Minibinder design against a mycobacterial PH domain-containing protein

The target was a PH domain-containing protein from Mycobacterium, possibly represented here by a single domain. Its site combined an exposed beta strand with a neighboring hydrophobic patch bordered by charged helical residues.

Target sequence: MDIDSTAVACTLAATERKSRLAWINELNAAVLRDHRRDGSRIELAYDPSAASRVRELVDREKECCPFLNFTIREEDEACILVIEAPGDTGTAADELLAAYVDRGPTGGP

Starting binder, 91 residues: QSSLNFGELKVVYESDEMTIELTKKGDKFTATMTVKDKKKAEKYKKFGQFLGVLAVLLVNKIIDSEDSTVIELMKEFARKIKREYRKFKKQ

Modelled complex:
């Protein structure tokens, strides 16, 4: 039946996702100064020299995660990345956003 | 509505308005939602985004998991989809 609605698709390779998370972890270990996570929103404060790498992070993450909203603010003293999950996704969003700061080089909090 | 084959795991959830399919083939995970009535597609847009969040969460947890854990995580995912769909339908 060709009157069915548009399918929503998400395809991920686990190996590629593992590499991407490892790359994010390495970036954070090198240049992330602070972060604040609040439910469906996370704010990451990077060294201002990291701006080009933060832009690359956003470009790559948009490919697998088009449902996230990414905003970059480049300020004199910091490069600020804000990541927001869709409303009404509750604790699932909070858990997903934790991956952007989880398992830092020191083994977490 | 799940099946276990060599190299493939599939979970299907179907209601009168939509179908969700999660497939693991080797390293690749695919999650889809098909809305049966095209006029209701906008109604399901937010739920489709939620499915995307859950699918990425599943893959993030699977990355370093043994095969037996992967199977349990996918079963957990299916139960969560069913629960969240019921909540979505009550809105």
């Amino acid at each position: 039946m060709d009157i069915d609605s548009t399918a929503v698709a998400c395809t991920l390779a686990a190996t590629e996702r593992k590499s991407r998370l490892a790359w994010i972890n390495e970036l954070n270990a090198a240049v992330l100064r602070d972060h604040r996570r609040d439910g469906s929103r996370i704010e990451l404060a990077y060294d201002p020299s990291a701006a080009s790498r933060v832009r690359e992070l956003v470009d790559r993450e948009k490919e697998c995660c088009p449902f996230l909203n990414f905003t970059i603010r480049e300020e004199d003293e910091a490069c600020i990345l804000v990541i927001e999950a869709p409303g009404d996704t509750g604790t699932a969003a909070d858990e997903l956003l934790a991956a952007y700061v989880d398992r830092g080089p020191t083994g977490g909090p | 509505q799940s099946s276990l084959n060599f190299g493939e795991l599939k979970v299907v959830y179907e209601s009168d308005e939509m179908t969700i399919e999660l497939t693991k083939k080797g390293d690749k995970f695919t999650a889809t939602m098909t809305v049966k009535d095209k006029k209701k597609a906008e109604k399901y847009k937010k739920f489709g985004q939620f499915l995307g969040v859950l699918a990425v969460l599943l893959v993030n947890k699977i990355i370093d998991s043994e095969d037996s854990t992967v199977i349990e995580l996918m079963k957990e995912f299916a139960r969560k989809i069913k629960r969240e769909y019921r909540k979505f339908k009550k809105q």

All structures and outcomes were computed rather than measured, with the effect of each variant inferred from its predicted interface. Each variant was made from, and compared with, the incumbent, the best design up to that point. Residues belong to the binder unless marked as the target's.

At the start, the binder's fourth strand paired with the target strand through the backbones of Phe29, Ala31 and Met33, and Asp27, in the preceding loop, held target Ala13, Ala14 and Thr15. The first helix laid Val53, Val56, Leu57 and Val59 across the patch around target Leu12, Phe67, Ala92 and Leu96.

1. The Phe29Ile, Ile63Tyr variant was predicted to be an affinity-reducing change. Ile29 kept the backbone hydrogen bond to target Leu12. Late in the first helix, Tyr63 stayed against target Lys18 but exchanged target Arg17 for Ala14. The tyrosine may have been too bulky, or the strand may have missed its aromatic ring.

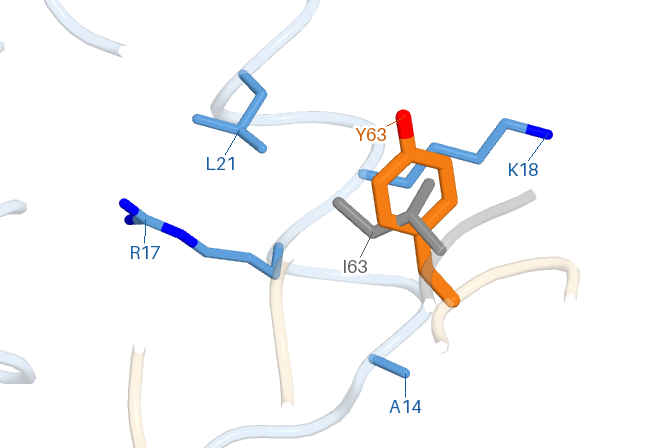
Ile63Tyr beside target Ala14, Arg17, Lys18 and Leu21, with the old side chain gray, the new one orange and target residues blue. Each close-up shows one of several predicted models, with close polar atoms joined by dashes; the text goes by what most predictions agree on, which may be fewer bonds.

2. The complex bearing Asp37Leu and Val59Leu was predicted to be looser than the incumbent's. Loop position 37, previously without a lasting contact, gained a backbone hydrogen bond to target Ile3. Leu59 met target Leu12, Ala14 and Arg17 as valine had, but Asp27 lost part of its hold on target Ala13 and Ala14. The longer side chain at 59 may have crowded that corner.

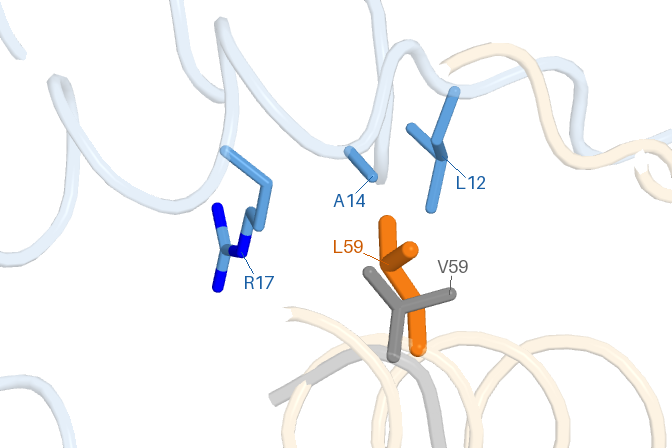
Val59Leu with target Leu12, Ala14 and Arg17.

3. Within the binder, Ala41Lys and Leu57Phe decreased predicted affinity for the target. Early in the first helix, Lys41 hydrogen bonded to the backbone of target Asp4, whereas alanine had only grazed target Ser5. Phe57 retained target Ala92 and Glu95 but lost target Leu96, and the salt bridge from Lys61 to target Glu95 disappeared. The rigid ring perhaps fitted this helical surface less well than leucine.

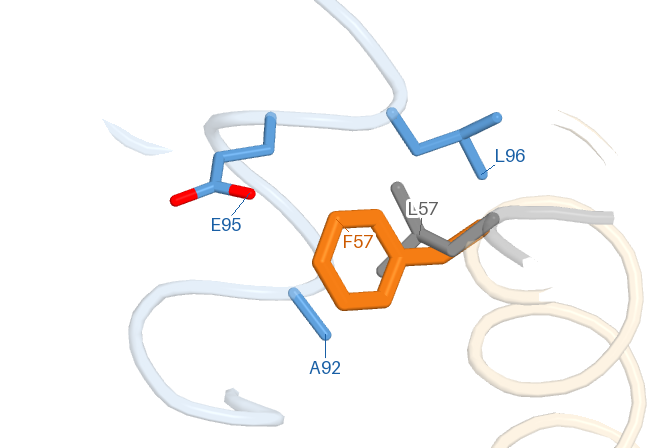
Leu57Phe with target Ala92, Glu95 and Leu96.

4. Binding was modelled for Leu57Ile and Lys61Leu, which together hurt it. Ile57 still lay against target Ala92 and Leu96 but no longer reached target Glu95. Leu61 gave up the salt bridge to that glutamate and found no stable partner. Leaving the acidic side chain without either neighbor was a plausible cost.

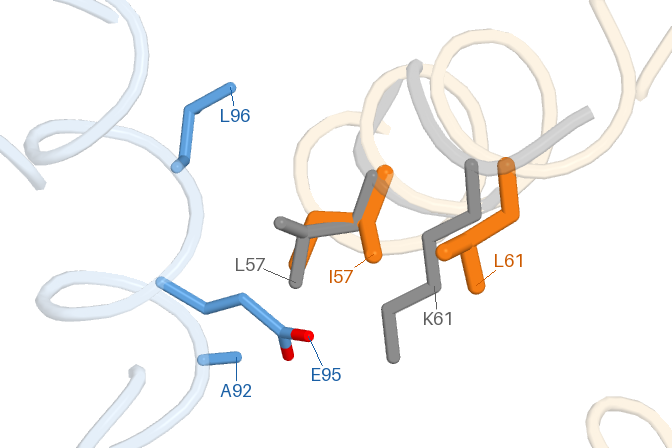
Leu57Ile and Lys61Leu with target Ala92, Glu95 and Leu96.

5. With Asp27Ser and Ala31Leu, the modelled complex seemed about as tightly bound, and the incumbent stayed. Ser27 kept only the backbone pairing with target Ala14, shedding the contacts with target Ala13 and Thr15. Leu31 paired with target Cys10 as alanine had. The contacts did not explain why the losses cost so little.

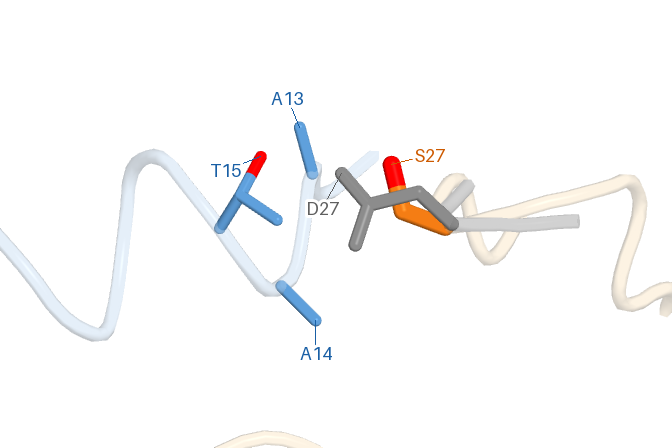
Asp27Ser with target Ala13, Ala14 and Thr15.

6. Introduced into this binder, Asp27Thr and Lys38Leu were a large setback for predicted binding. Asp27 had hydrogen bonded to target Ala14 and Thr15, while Lys38, at the start of the first helix, had only brushed target Ile3. The variant could not be placed reliably on the target, so its contacts and the cause of the setback remained unknown.

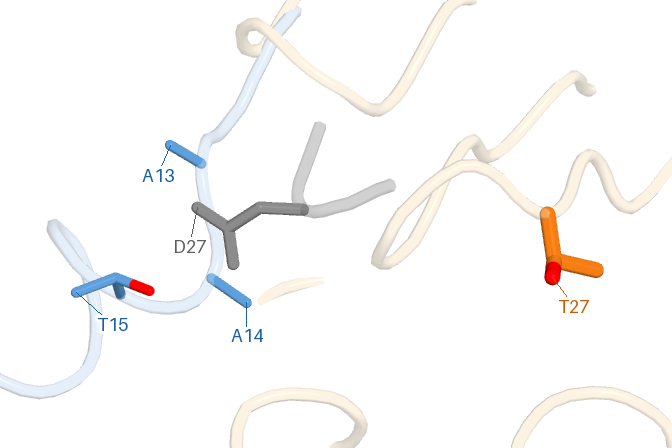
Asp27Thr, laid onto the earlier design's pose, with target Ala13, Ala14 and Thr15.

7. The Lys38Tyr, Gly52Val variant was computed to be a strongly affinity-reducing change. Both positions had been marginal to the interface. Tyr38 now rested on target Ile3 and Ser5 and hydrogen bonded to the former's backbone, while Val52 met target Cys10 and Phe67. However, Gln49 lost target Phe67 and Pro86, and Val53 lost target Leu96. Valine branches close to the backbone and may have unseated the first helix.

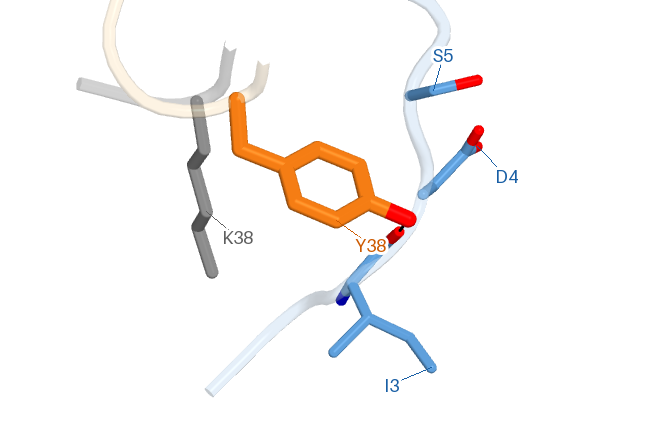
Lys38Tyr with target Ile3, Asp4 and Ser5.

8. The complex bearing Phe29Leu and Ala31Gly was expected to be looser than the incumbent's. The backbone hydrogen bonds to target Leu12 and Cys10 survived, so the contacts offered no explanation. A flexible glycine and the loss of a ring might have made the pairing strand less stable.

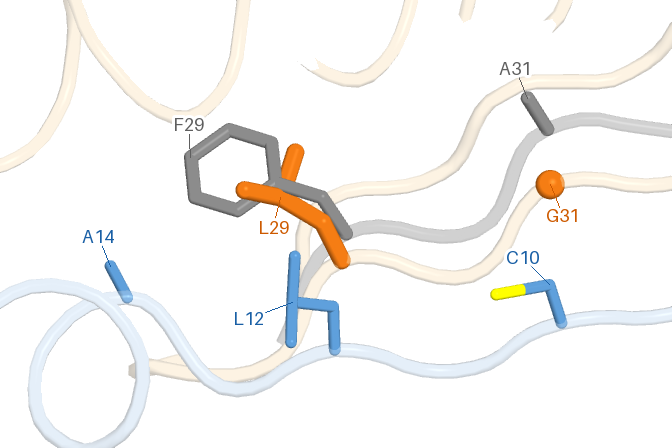
Phe29Leu and Ala31Gly with target Cys10, Leu12 and Ala14.

9. Within the binder, Gly52Gln and Lys80Arg increased predicted affinity, and both edits were carried forward. Where glycine had scarcely reached target Phe67, Gln52 lay against it and target Val8. On the second helix, Arg80 formed a hydrogen bond to target Thr91 and a salt bridge to target Glu95, where lysine had made no lasting contact. Leu54 and Asn60 also gained packing, while Thr32, Gln49 and Val59 lost some. Glutamine's flexible stem and arginine's broad charged tip could each have helped, but their shares were not separated.

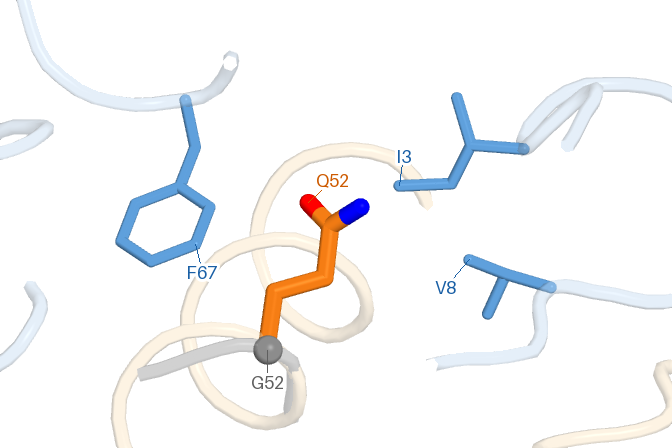
Gly52Gln with target Ile3, Val8 and Phe67.

10. Binding was modelled for Leu57Pro and Arg80Lys, which hurt it severely. The return to lysine removed the links from position 80 to target Thr91 and Glu95. Pro57 kept target Glu95 and added target Leu96, but proline lacks the amide hydrogen that a helix needs and may have distorted this one. Asp27 also loosened its hold.

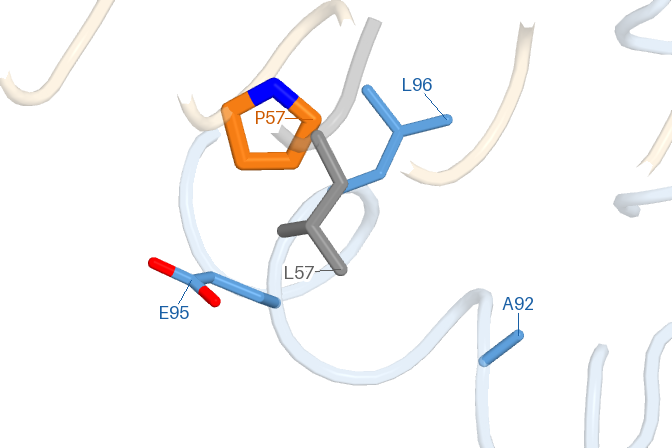
Leu57Pro with target Ala92, Glu95 and Leu96.

11. With Asp27Asn and Ala31Tyr, the modelled complex seemed far more loosely bound. Of the aspartate's contacts, Asn27 retained only the backbone pairing with target Ala14. Tyr31 stayed paired with target Cys10 and reached target Val8, but Thr30, Leu54 and Ala55 lost target Thr11, Ala92 and Cys10, respectively. Since similar losses at 27 had been tolerated in variant 5, disruption by the large ring was a reasonable suspicion.

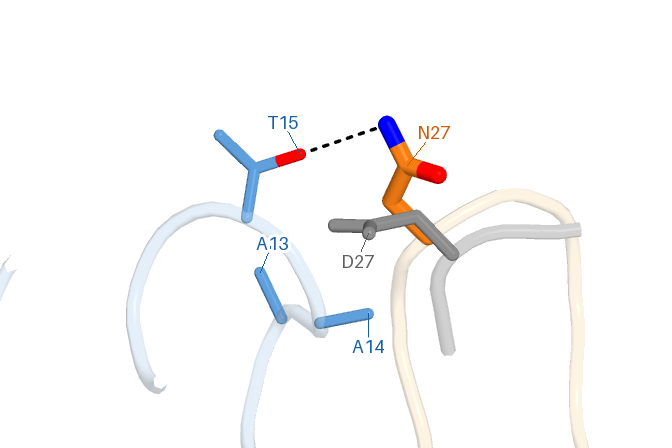
Asp27Asn with target Ala13, Ala14 and Thr15.

12. Introduced together, Thr19Tyr and Ile63Val were an improvement for predicted binding, and the variant became the incumbent. Position 19, on the third strand, had no persistent target contact before or after. Val63 kept target Lys18 and traded target Arg17 for Ala14. Phe29 also reached that alanine, while Asp64 lost its salt bridge to target Lys18. Tyr63 had made the same trade in variant 1, so the gain may instead have reflected valine's compactness or an effect of Tyr19 on the fold.

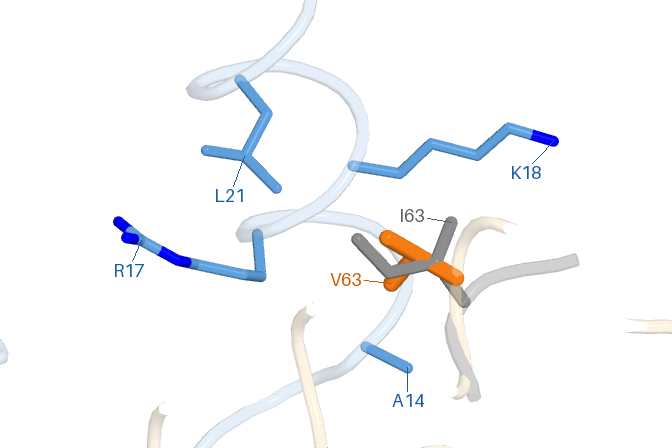
Ile63Val with target Ala14, Arg17, Lys18 and Leu21.

13. The Leu57His, Asn60Ser variant was predicted to be a strongly affinity-reducing change. His57 stayed against target Glu95 and added a hydrogen bond to it. Asn60 had hydrogen bonded to target Arg17 and rested on target Leu21, whereas Ser60 merely skimmed the leucine. Phe29 and Leu54 lost packing too. Serine was probably too short to span the gap between these helices.

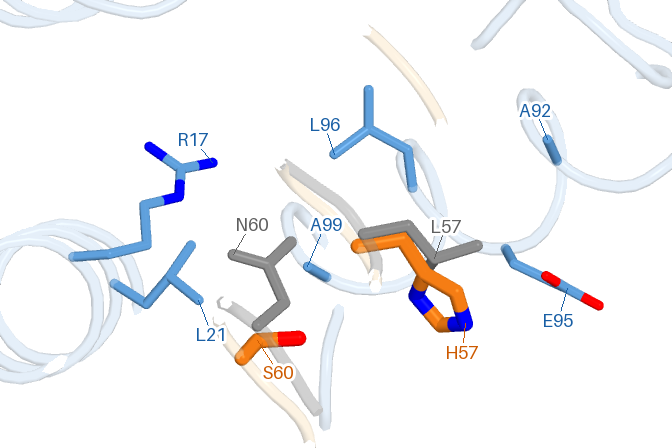
Leu57His and Asn60Ser with target Arg17, Leu21, Ala92, Glu95 and Leu96.

14. The complex bearing Val53Tyr and Val59Ala was computed to be much looser than the incumbent's. Tyr53 added target Ala85 and Ala93 and hydrogen bonded to the backbone of target Pro86, but left target Leu96. Ala59 lost target Arg17 and hardly reached target Leu12. With Phe29, Gln49 and Gln52 also losing contacts, the helix face may have been overfilled at one end and underfilled at the other.

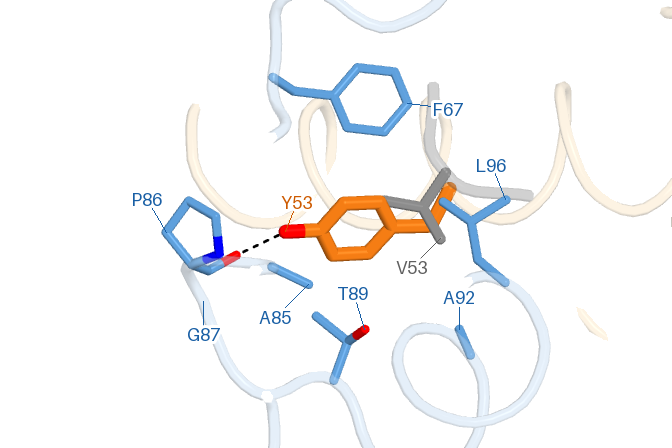
Val53Tyr with target Phe67, Ala85, Pro86, Ala92 and Leu96.

15. Within the binder, Asp27Asn and Phe29Leu decreased predicted affinity. Asn27 preserved hydrogen bonding to target Ala14 and Thr15 but no longer nestled against target Ala13 and Ala14. Leu29 kept its backbone pairing but also lost target Ala14, and Leu54 left target Ala92. The thinner packing may have outweighed the restored salt bridge from Asp64 to target Lys18.

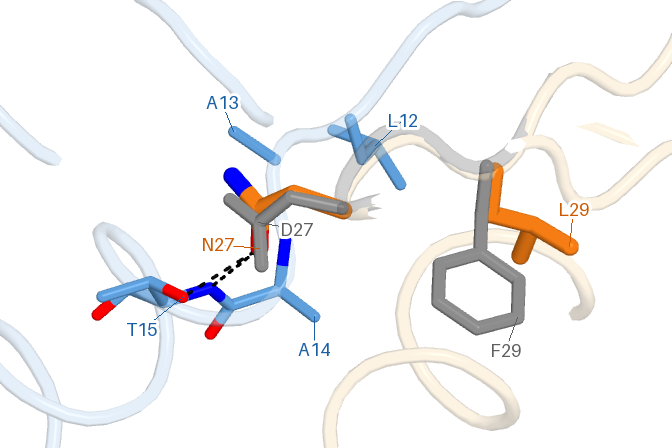
Asp27Asn and Phe29Leu with target Leu12, Ala13, Ala14 and Thr15.

16. Binding was modelled for Ala55Ser and Leu57His, which helped it, and both edits were kept. Ser55 sat against target Cys10 as alanine had, while His57 retained target Glu95 and added target Leu96. The strand pairing rearranged: Ala31 gained a backbone hydrogen bond to target Ala9, Met33 lost its bond to target Val8, and Thr30 lost its bond to target Thr11. A polar ring may suit this boundary between charged and hydrophobic surface, although neither edit was isolated. The result also cast suspicion on Asn60Ser in variant 13.

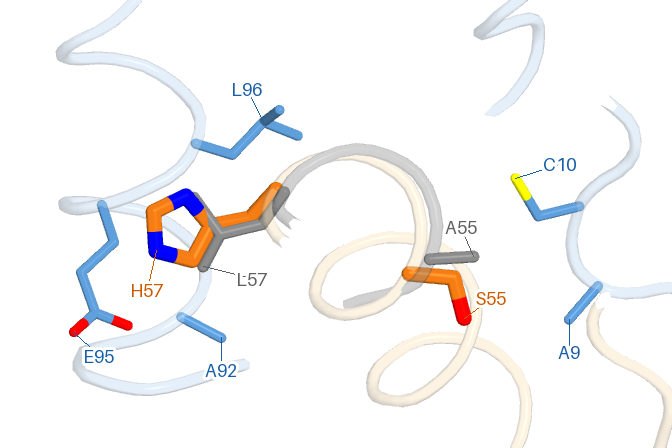
Leu57His and Ala55Ser with target Ala9, Cys10, Ala92, Glu95 and Leu96.

The best design overall was variant 16, carrying Thr19Tyr, Gly52Gln, Ala55Ser, Leu57His, Ile63Val and Lys80Arg. Its predicted binding was far better than that of the starting design, and its interface was modelled with confidence.

Final binder: QSSLNFGELKVVYESDEMYIELTKKGDKFTATMTVKDKKKAEKYKKFGQFLQVLSVHLVNKIVDSEDSTVIELMKEFARRIKREYRKFKKQ

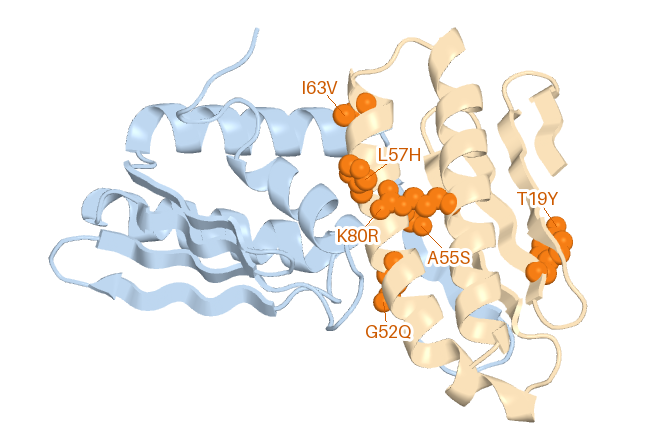
The final complex, with the target pale blue, the binder pale orange and the side chains that differ from the start shown as orange spheres.

The predictions favored a binder that paired a strand with the target's exposed strand and covered the adjacent patch with a helix. The backbones of Phe29, Ala31, Met33 and Val35 carried the final pairing, with Asp27 at the start of the adjoining target helix. Serine at 27 with leucine at 31 was tolerated, whereas every variant replacing Phe29 fared worse.

On the helix, the predictions favored compact hydrophobic side chains, with valines at 53, 56, 59 and 63 running from target Phe67 and Leu96 to target Leu12 and Ala14. Around them sat polar residues of suitable reach: flexible Gln52 against target Phe67, small Ser55 against target Cys10, His57 and positively charged Arg80 at target Glu95, and Asn60 hydrogen bonded to target Arg17.

Because edits came in pairs, the warnings for single positions remained inferences. The predictions disfavored variants with proline in the contact helix, glycine or tyrosine at 31, valine at 52, tyrosine at 53 or 63, a larger or smaller residue at 59, or a shortened side chain at 60. New contacts with the target's N-terminal end never made up for the losses that accompanied them in the main site.